Side-chain choices for a minibinder against Vibrio YjaB

This site on YjaB, a putative N-acetyltransferase from Vibrio, poses a mixed chemical problem: a binder must cover aromatic and aliphatic side chains on a helical surface while accommodating charged and polar groups nearby. All structures and binding outcomes here are computed, not measured.

Target sequence: MHEPPFTLERFKPKYAKDVVKLWRRAFAQALGIEPIHSEEAQQYFLTNILPHSHDIWVVLTIESQRPIAFMAIDRKEINQLYVAPEFQRKGIGRLLVEEAQSRSLGELSLRTFQINQSACNFYRRLGFSEHAGNSDNAEGLEDLVFRWVQDCE

Starting binder, 64 residues: SGLSPEEREEKFERDYEQIKEIVKDHPKLADDKNFFYLLYRHFGMSREDILNAIKEGKEELARQ

This is the structural model for those sequences.
Amino acid sequence: MHEPPFTLERFKPKYAKDVVKLWRRAFAQALGIEPIHSEEAQQYFLTNILPHSHDIWVVLTIESQRPIAFMAIDRKEINQLYVAPEFQRKGIGRLLVEEAQSRSLGELSLRTFQINQSACNFYRRLGFSEHAGNSDNAEGLEDLVFRWVQDCE
Amino acid sequence: SGLSPEEREEKFERDYEQIKEIVKDHPKLADDKNFFYLLYRHFGMSREDILNAIKEGKEELARQ
């Protein structure tokens, strides 16, 4: 049986720089614009602000222990989810969403920009319903709210 | 379901104090309008409350 070349771990501060690098590259790839937040702001947010309210998970390569994806979640929300461009379309995003679903209270929500059609299609395929959002964000771009509700038997 | 009124007030006070501490810890970021939006989206407080917390953090820093 072939073992996957990566593992899922809790975020640690030593991963912060590499996580911010993948975050910014994936953002730029998805939107075609440069991140508007500085690296310093993103590192500070990831290390000092987000952990007070969300669990941060990192996907690492087994070979080099290098971060290639991350997500920030609580029991109701996917706050952030990014996969490094060169590791996309390998099931990592689905693995992260399934982890978020298993840790949830039976429903999840997230926001993604409307122009990010790849992400929108990804969440639709995973059973999230699409709802209207707004443009009240630093980028000034229209977003959508995606919601998932677990089926109960 | 949501938080009780008491839980909402406790959360507000913790978040408000957290913003003041961020300002004192990283005053350069506190002046960054894009970082303001990070705080706004993250904490779910009104813009006015975030601006007041930033102002108070700056005032406390200036007294050090």

Each trial mutates the running best, initially the starting binder, and is compared with it. Target residues are labelled as such; all others are the binder's.

Q: What follows from D25E/L38I, in helices 1 and 3?

A: The variant is a far poorer predicted binder. Asp25 hydrogen-bonds to target Tyr44, which the longer Glu25 only grazes. Ile38 keeps leucine's contacts and adds target Ala41, but His26 loses its hydrogen bond to target Glu40, and Arg41 its salt bridge to target Asp143. Either mutation could be responsible.

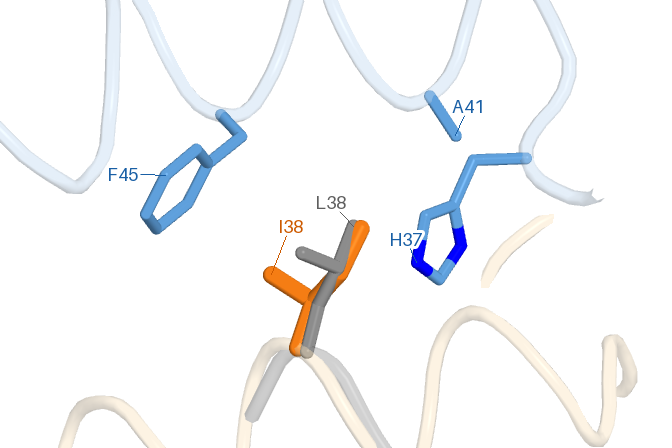
L38I beside target His37, Ala41 and Phe45, with the old side chain gray, the new one orange and target residues blue. In every panel, a dashed line is a polar contact in that particular model; a bond that most other predictions lack is treated as absent in the text.

Q: How does F35L/R41Y, in helix 3, fare?

A: It underperforms badly in silico. Phe35 rests against target Ala41 and Ile49, while Arg41 pairs with target Asp143 and hydrogen-bonds to the backbone of target Asp136. Losing the ring or the charge may matter, but the variant cannot be placed reliably on the target.

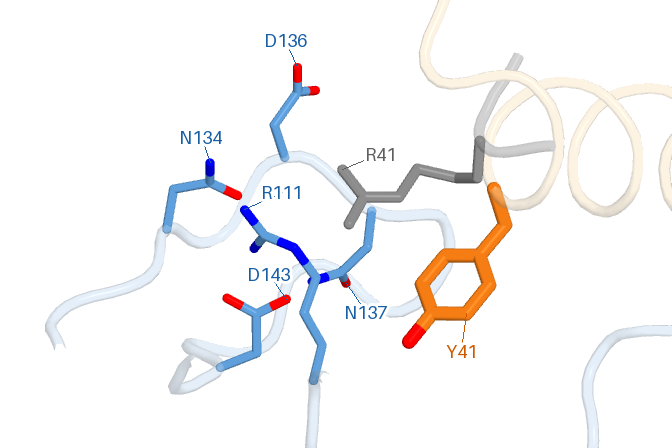
R41Y near target Arg111, Asp136 and Asp143.

Q: What about L29F/F35L, in helices 2 and 3?

A: This is a much poorer predicted binder. Phe29 keeps leucine's contact with target Ala41 but loses target Tyr44, and Leu35 finds no stable partner. The two hydrophobic shapes apparently cannot trade places.

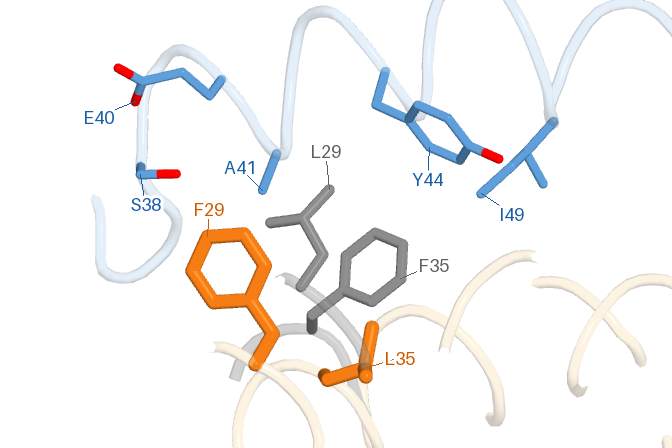
L29F/F35L with target Ala41, Tyr44 and Ile49.

Q: What does D25V/F43V do in helices 1 and 3?

A: In silico it underperforms severely, and its binding geometry is uncertain. Valine cannot reproduce Asp25's hydrogen bond to target Tyr44, and may be too short to replace Phe43 against target Ile49.

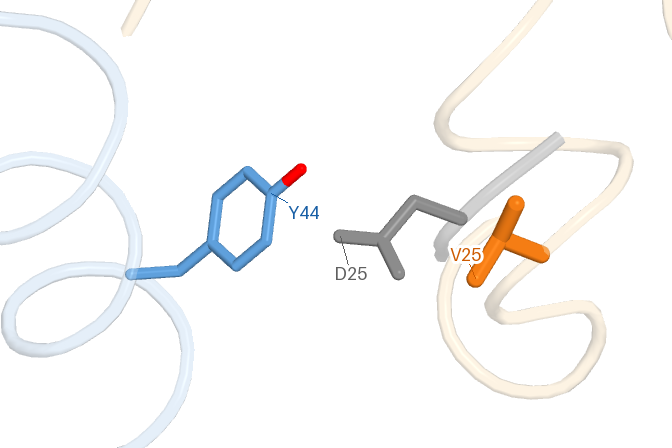
D25V beside target Tyr44.

Q: And F43E alone?

A: The result is a far poorer predicted binder, with no dependable model of the complex. Phe43 lies against target Ile49, where a carboxylate would probably shed water without gaining a polar partner.

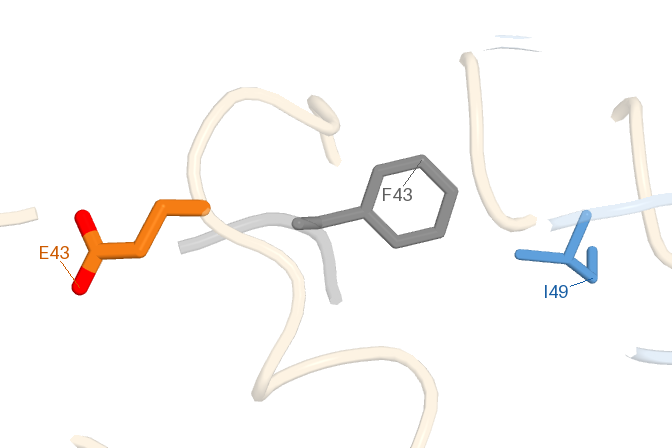
F43E beside target Ile49.

Q: How does Q18F/L38M, in helices 1 and 3, compare?

A: It outperforms the start in silico and becomes the running best. Gln18 only brushes the target, whereas Phe18 settles against target Ile49 and His52. Met38 retains leucine's contacts with target His37 and Phe45. Added nonpolar burial is a plausible reason, though neither mutation is tested alone.

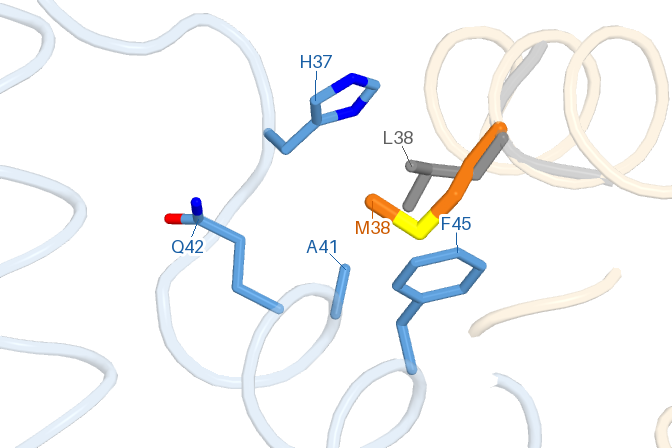
L38M among target His37, Ala41, Gln42 and Phe45.

Q: What is the effect of Y40I, in helix 3?

A: It makes a poorer predicted binder. Tyr40 touches and hydrogen-bonds to target Asp136, while Ile40 holds no lasting contact. This acidic loop residue seems to suit tyrosine's reach and hydroxyl.

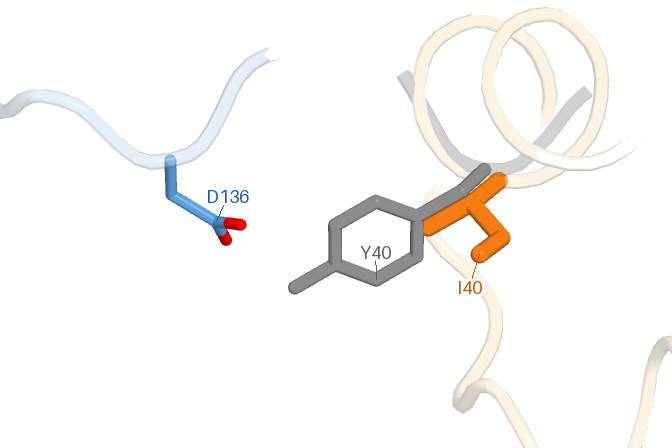
Y40I near target Asp136.

Q: What happens with H26A, in the loop after helix 1?

A: The variant is a better predicted binder, and Ala26 is carried forward. It still touches target Tyr44 but gives up histidine's packing and hydrogen bond with target Glu40. The contacts do not explain the gain; perhaps that bond offers little over bonding to water.

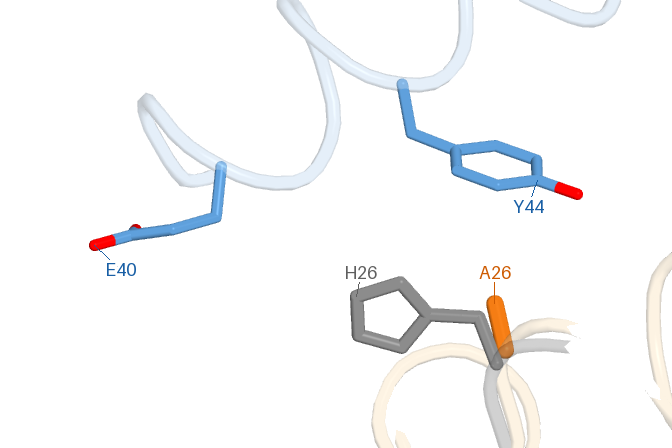
H26A with target Glu40 and Tyr44.

Q: How does M38L/Y40N, in helix 3, perform?

A: It underperforms in silico. Leu38 keeps target His37 and Phe45 but loses target Ala41, which Met38 reaches in the running best. Asn40 loses tyrosine's hold on target Asp136, suggesting that polarity without reach is insufficient, although both mutations may contribute.

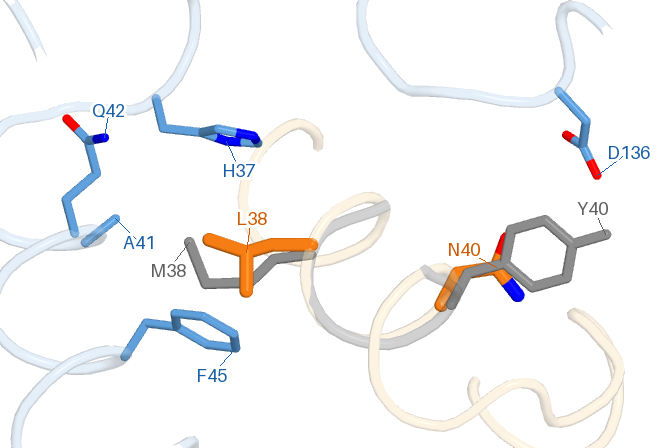
M38L/Y40N with target His37, Ala41, Phe45 and Asp136.

Q: What comes of R47K/I50L, in helix 4?

A: The pair outperforms the running best in silico, and both mutations are kept. Lys47 preserves arginine's salt bridge to target Asp136, and neither residue at position 50 consistently meets the target. Met38 loses its contact with target Ala41, so the interface offers no evident explanation.

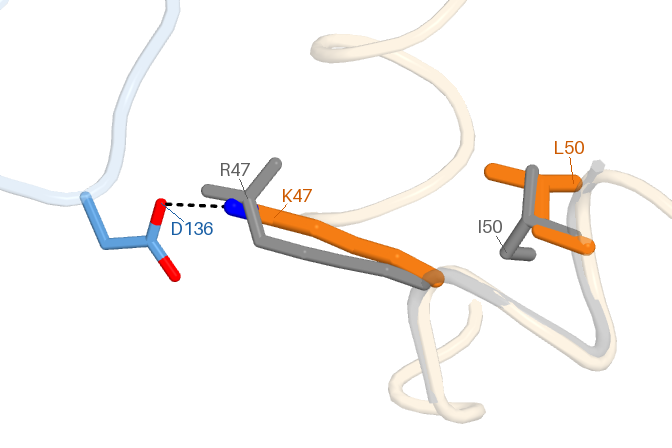
R47K/I50L with target Asp136.

Q: What about N34F/F43Y, in helix 3?

A: A much poorer predicted binder results. Phe34 still touches target Ile36 but cannot make asparagine's hydrogen bond to that residue's backbone. Tyr43 stays on target Ile49, bringing a hydroxyl toward a nonpolar patch. Either change could be costly.

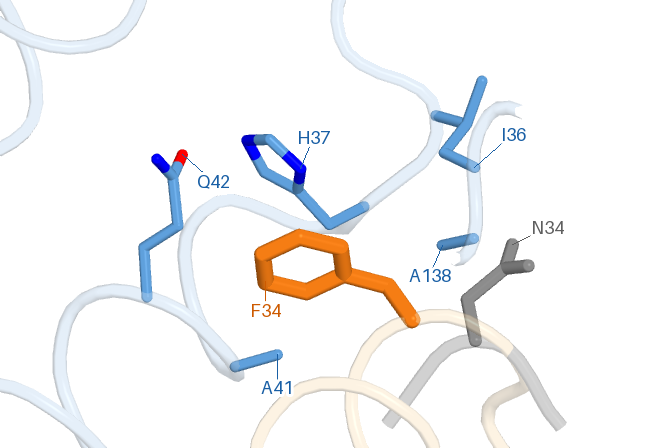
N34F near target Ile36, His37 and Ala138.

Q: How does M38H, in helix 3, fare?

A: It underperforms by a wide margin in silico. His38 meets target His37 and Phe45 just as methionine does, so the cause may be a rigid, polar ring sitting where a flexible, nonpolar chain fits.

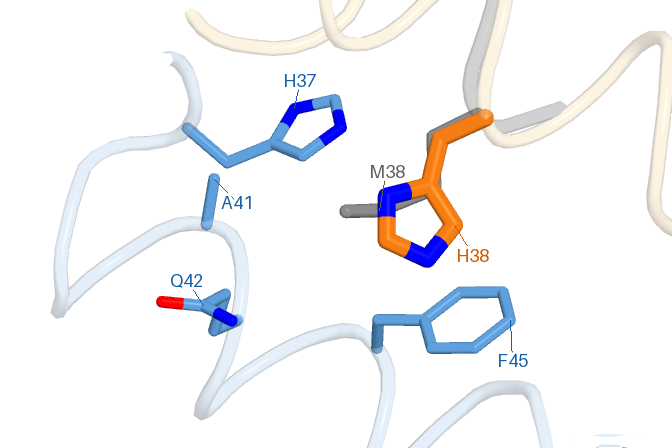
M38H among target His37, Ala41, Gln42 and Phe45.

Q: What does F35M/H42I do in the same helix?

A: It yields a poorer predicted binder. Met35 keeps target Ile49 but loses target Tyr44. Ile42 trades target Ile49 for target His54 and lacks histidine's hydrogen bond to target Ser53. Tyr40 and Arg41 also lose their bonds to target Asp136, and new contacts elsewhere apparently fail to compensate.

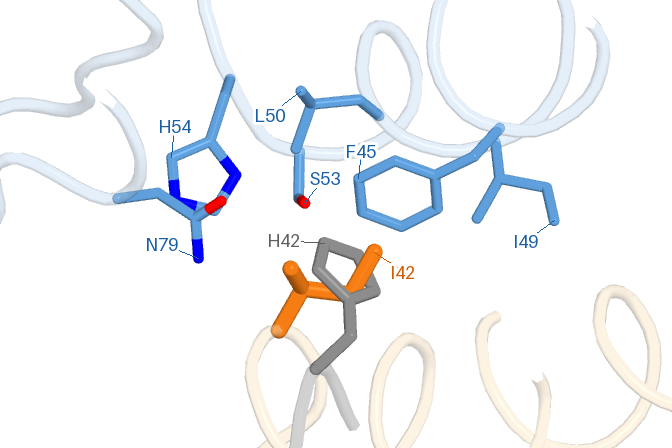
H42I with target Phe45, Ile49, Leu50, Ser53 and His54.

Q: And L39F, also in helix 3?

A: In silico, it underperforms heavily. Leu39 scarcely reaches target Ile49, whereas Phe39 presses against target Phe45 and Ile49. However, Ile22 leaves target Tyr44, and hydrogen bonds from Asn34 to target Ile36 and from Tyr37 to target Asp136 disappear. The extra bulk may unseat the surrounding interface.

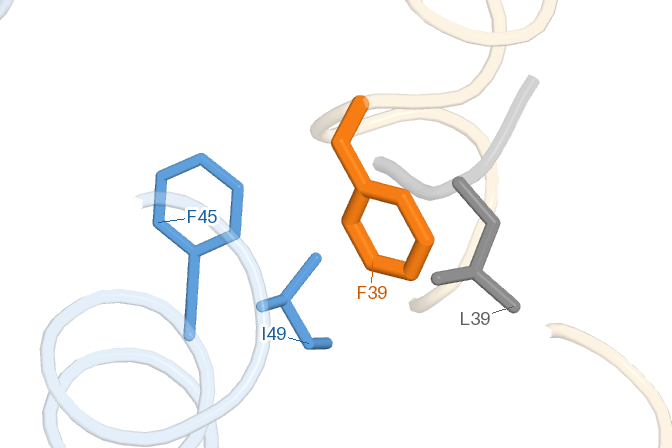
L39F beside target Phe45 and Ile49.

Q: How does I22Y, in helix 1, compare?

A: It is a poorer predicted binder. Tyr22 touches target Tyr44 and Ile49 as isoleucine does, but Phe35 moves off target Ile49 and onto target Ala41 and Phe45. The larger ring may be crowding its neighbour.

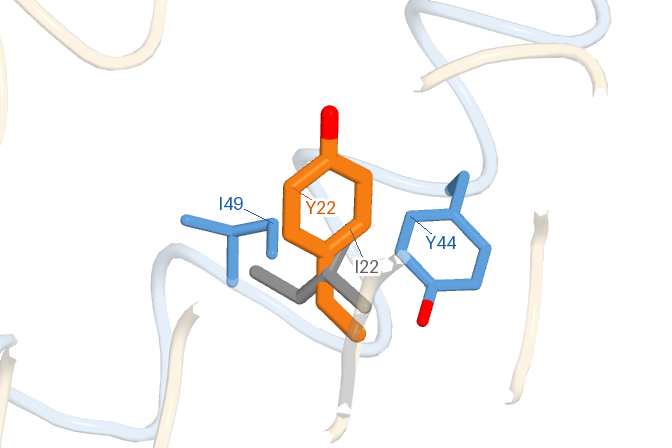
I22Y beside target Tyr44 and Ile49.

Q: What is the effect of S1M, at the amino terminus?

A: It performs about the same in silico and is not kept. Ser1 makes a backbone hydrogen bond to target Lys76, while Met1 has no persistent contact, so that bond probably contributes little.

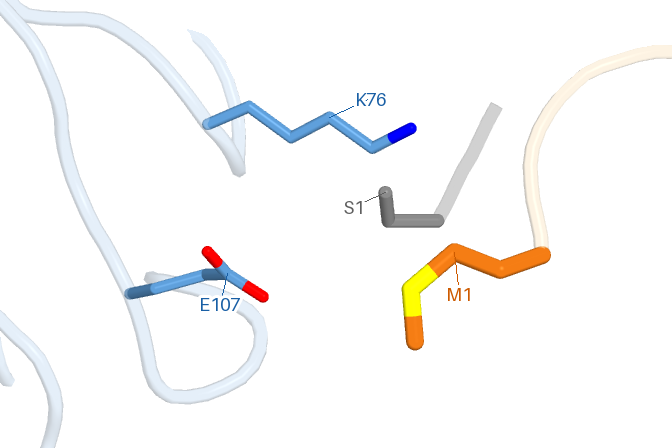
S1M with target Lys76 and Glu107.

Q: What follows from L29R/K47M, in helices 2 and 4?

A: The variant is a far poorer predicted binder. Arg29 gains a salt bridge to target Glu40 but loses leucine's contact with target Ala41. Met47 forfeits the salt bridge to target Asp136, and Asn34 its hydrogen bond to target Ile36. The new charge pair seems not to repay these losses.

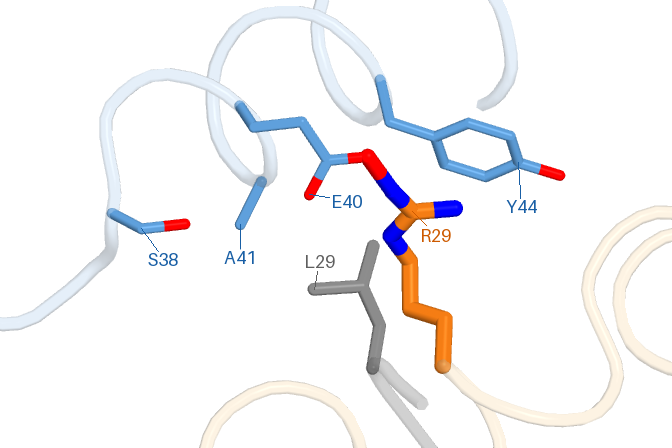
L29R near target Glu40, Ala41 and Tyr44.

Q: How does F18N/L29Y, in helices 1 and 2, perform?

A: It greatly underperforms in silico. Asn18 abandons phenylalanine's contacts with target Ile49 and His52, while Tyr29 keeps target Ala41 and Tyr44 but loses target Glu40. Reduced burial at 18, added bulk at 29, or both may be responsible.

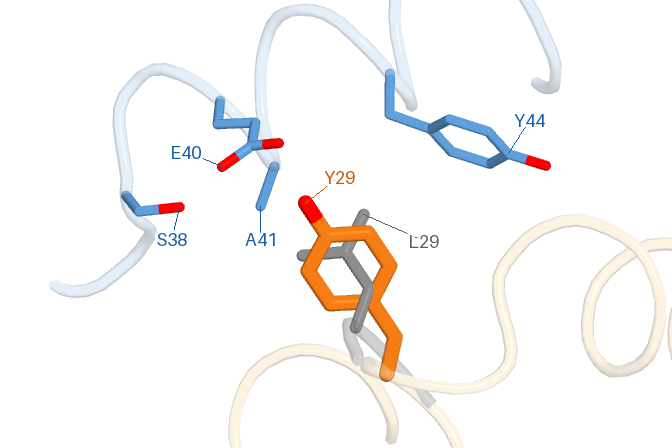
L29Y near target Glu40, Ala41 and Tyr44.

The overall best design carries Q18F/H26A/L38M/R47K/I50L and is a far better predicted binder than the start, with a confidently modelled interface.

Final sequence: SGLSPEEREEKFERDYEFIKEIVKDAPKLADDKNFFYMLYRHFGMSKEDLLNAIKEGKEELARQ

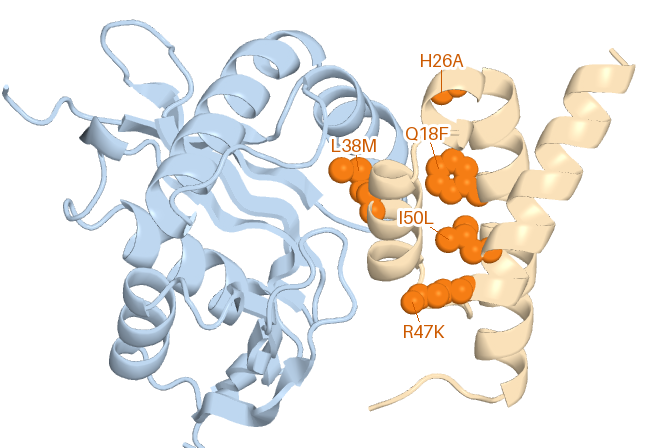
The whole final complex, with the target pale blue, the binder pale orange and side chains that differ from the start as orange spheres.

The predictions favor a closely fitted nonpolar face over target Tyr44, Phe45 and Ile49: phenylalanine at binder positions 18, 35 and 43, aliphatic Ile22 and Leu29, and flexible Met38, with a small alanine at 26. Around it, they favor polar groups that reach specific partners: Asn34 for the backbone of target Ile36, Asp25 for target Tyr44, His42 for target Ser53, and Tyr37, Tyr40, Arg41 and Lys47 for the acidic region of target Asp136 and Asp143. Many of these preferences rest on paired mutations or modelled contacts alone.

Single mutations show most clearly what the predictions disfavor: a carboxylate at 43, a polar ring at 38, bulky aromatics at 22 or 39, and a shorter, nonpolar replacement for Tyr40. They favor a side chain that fits with its neighbours over one that merely adds contacts.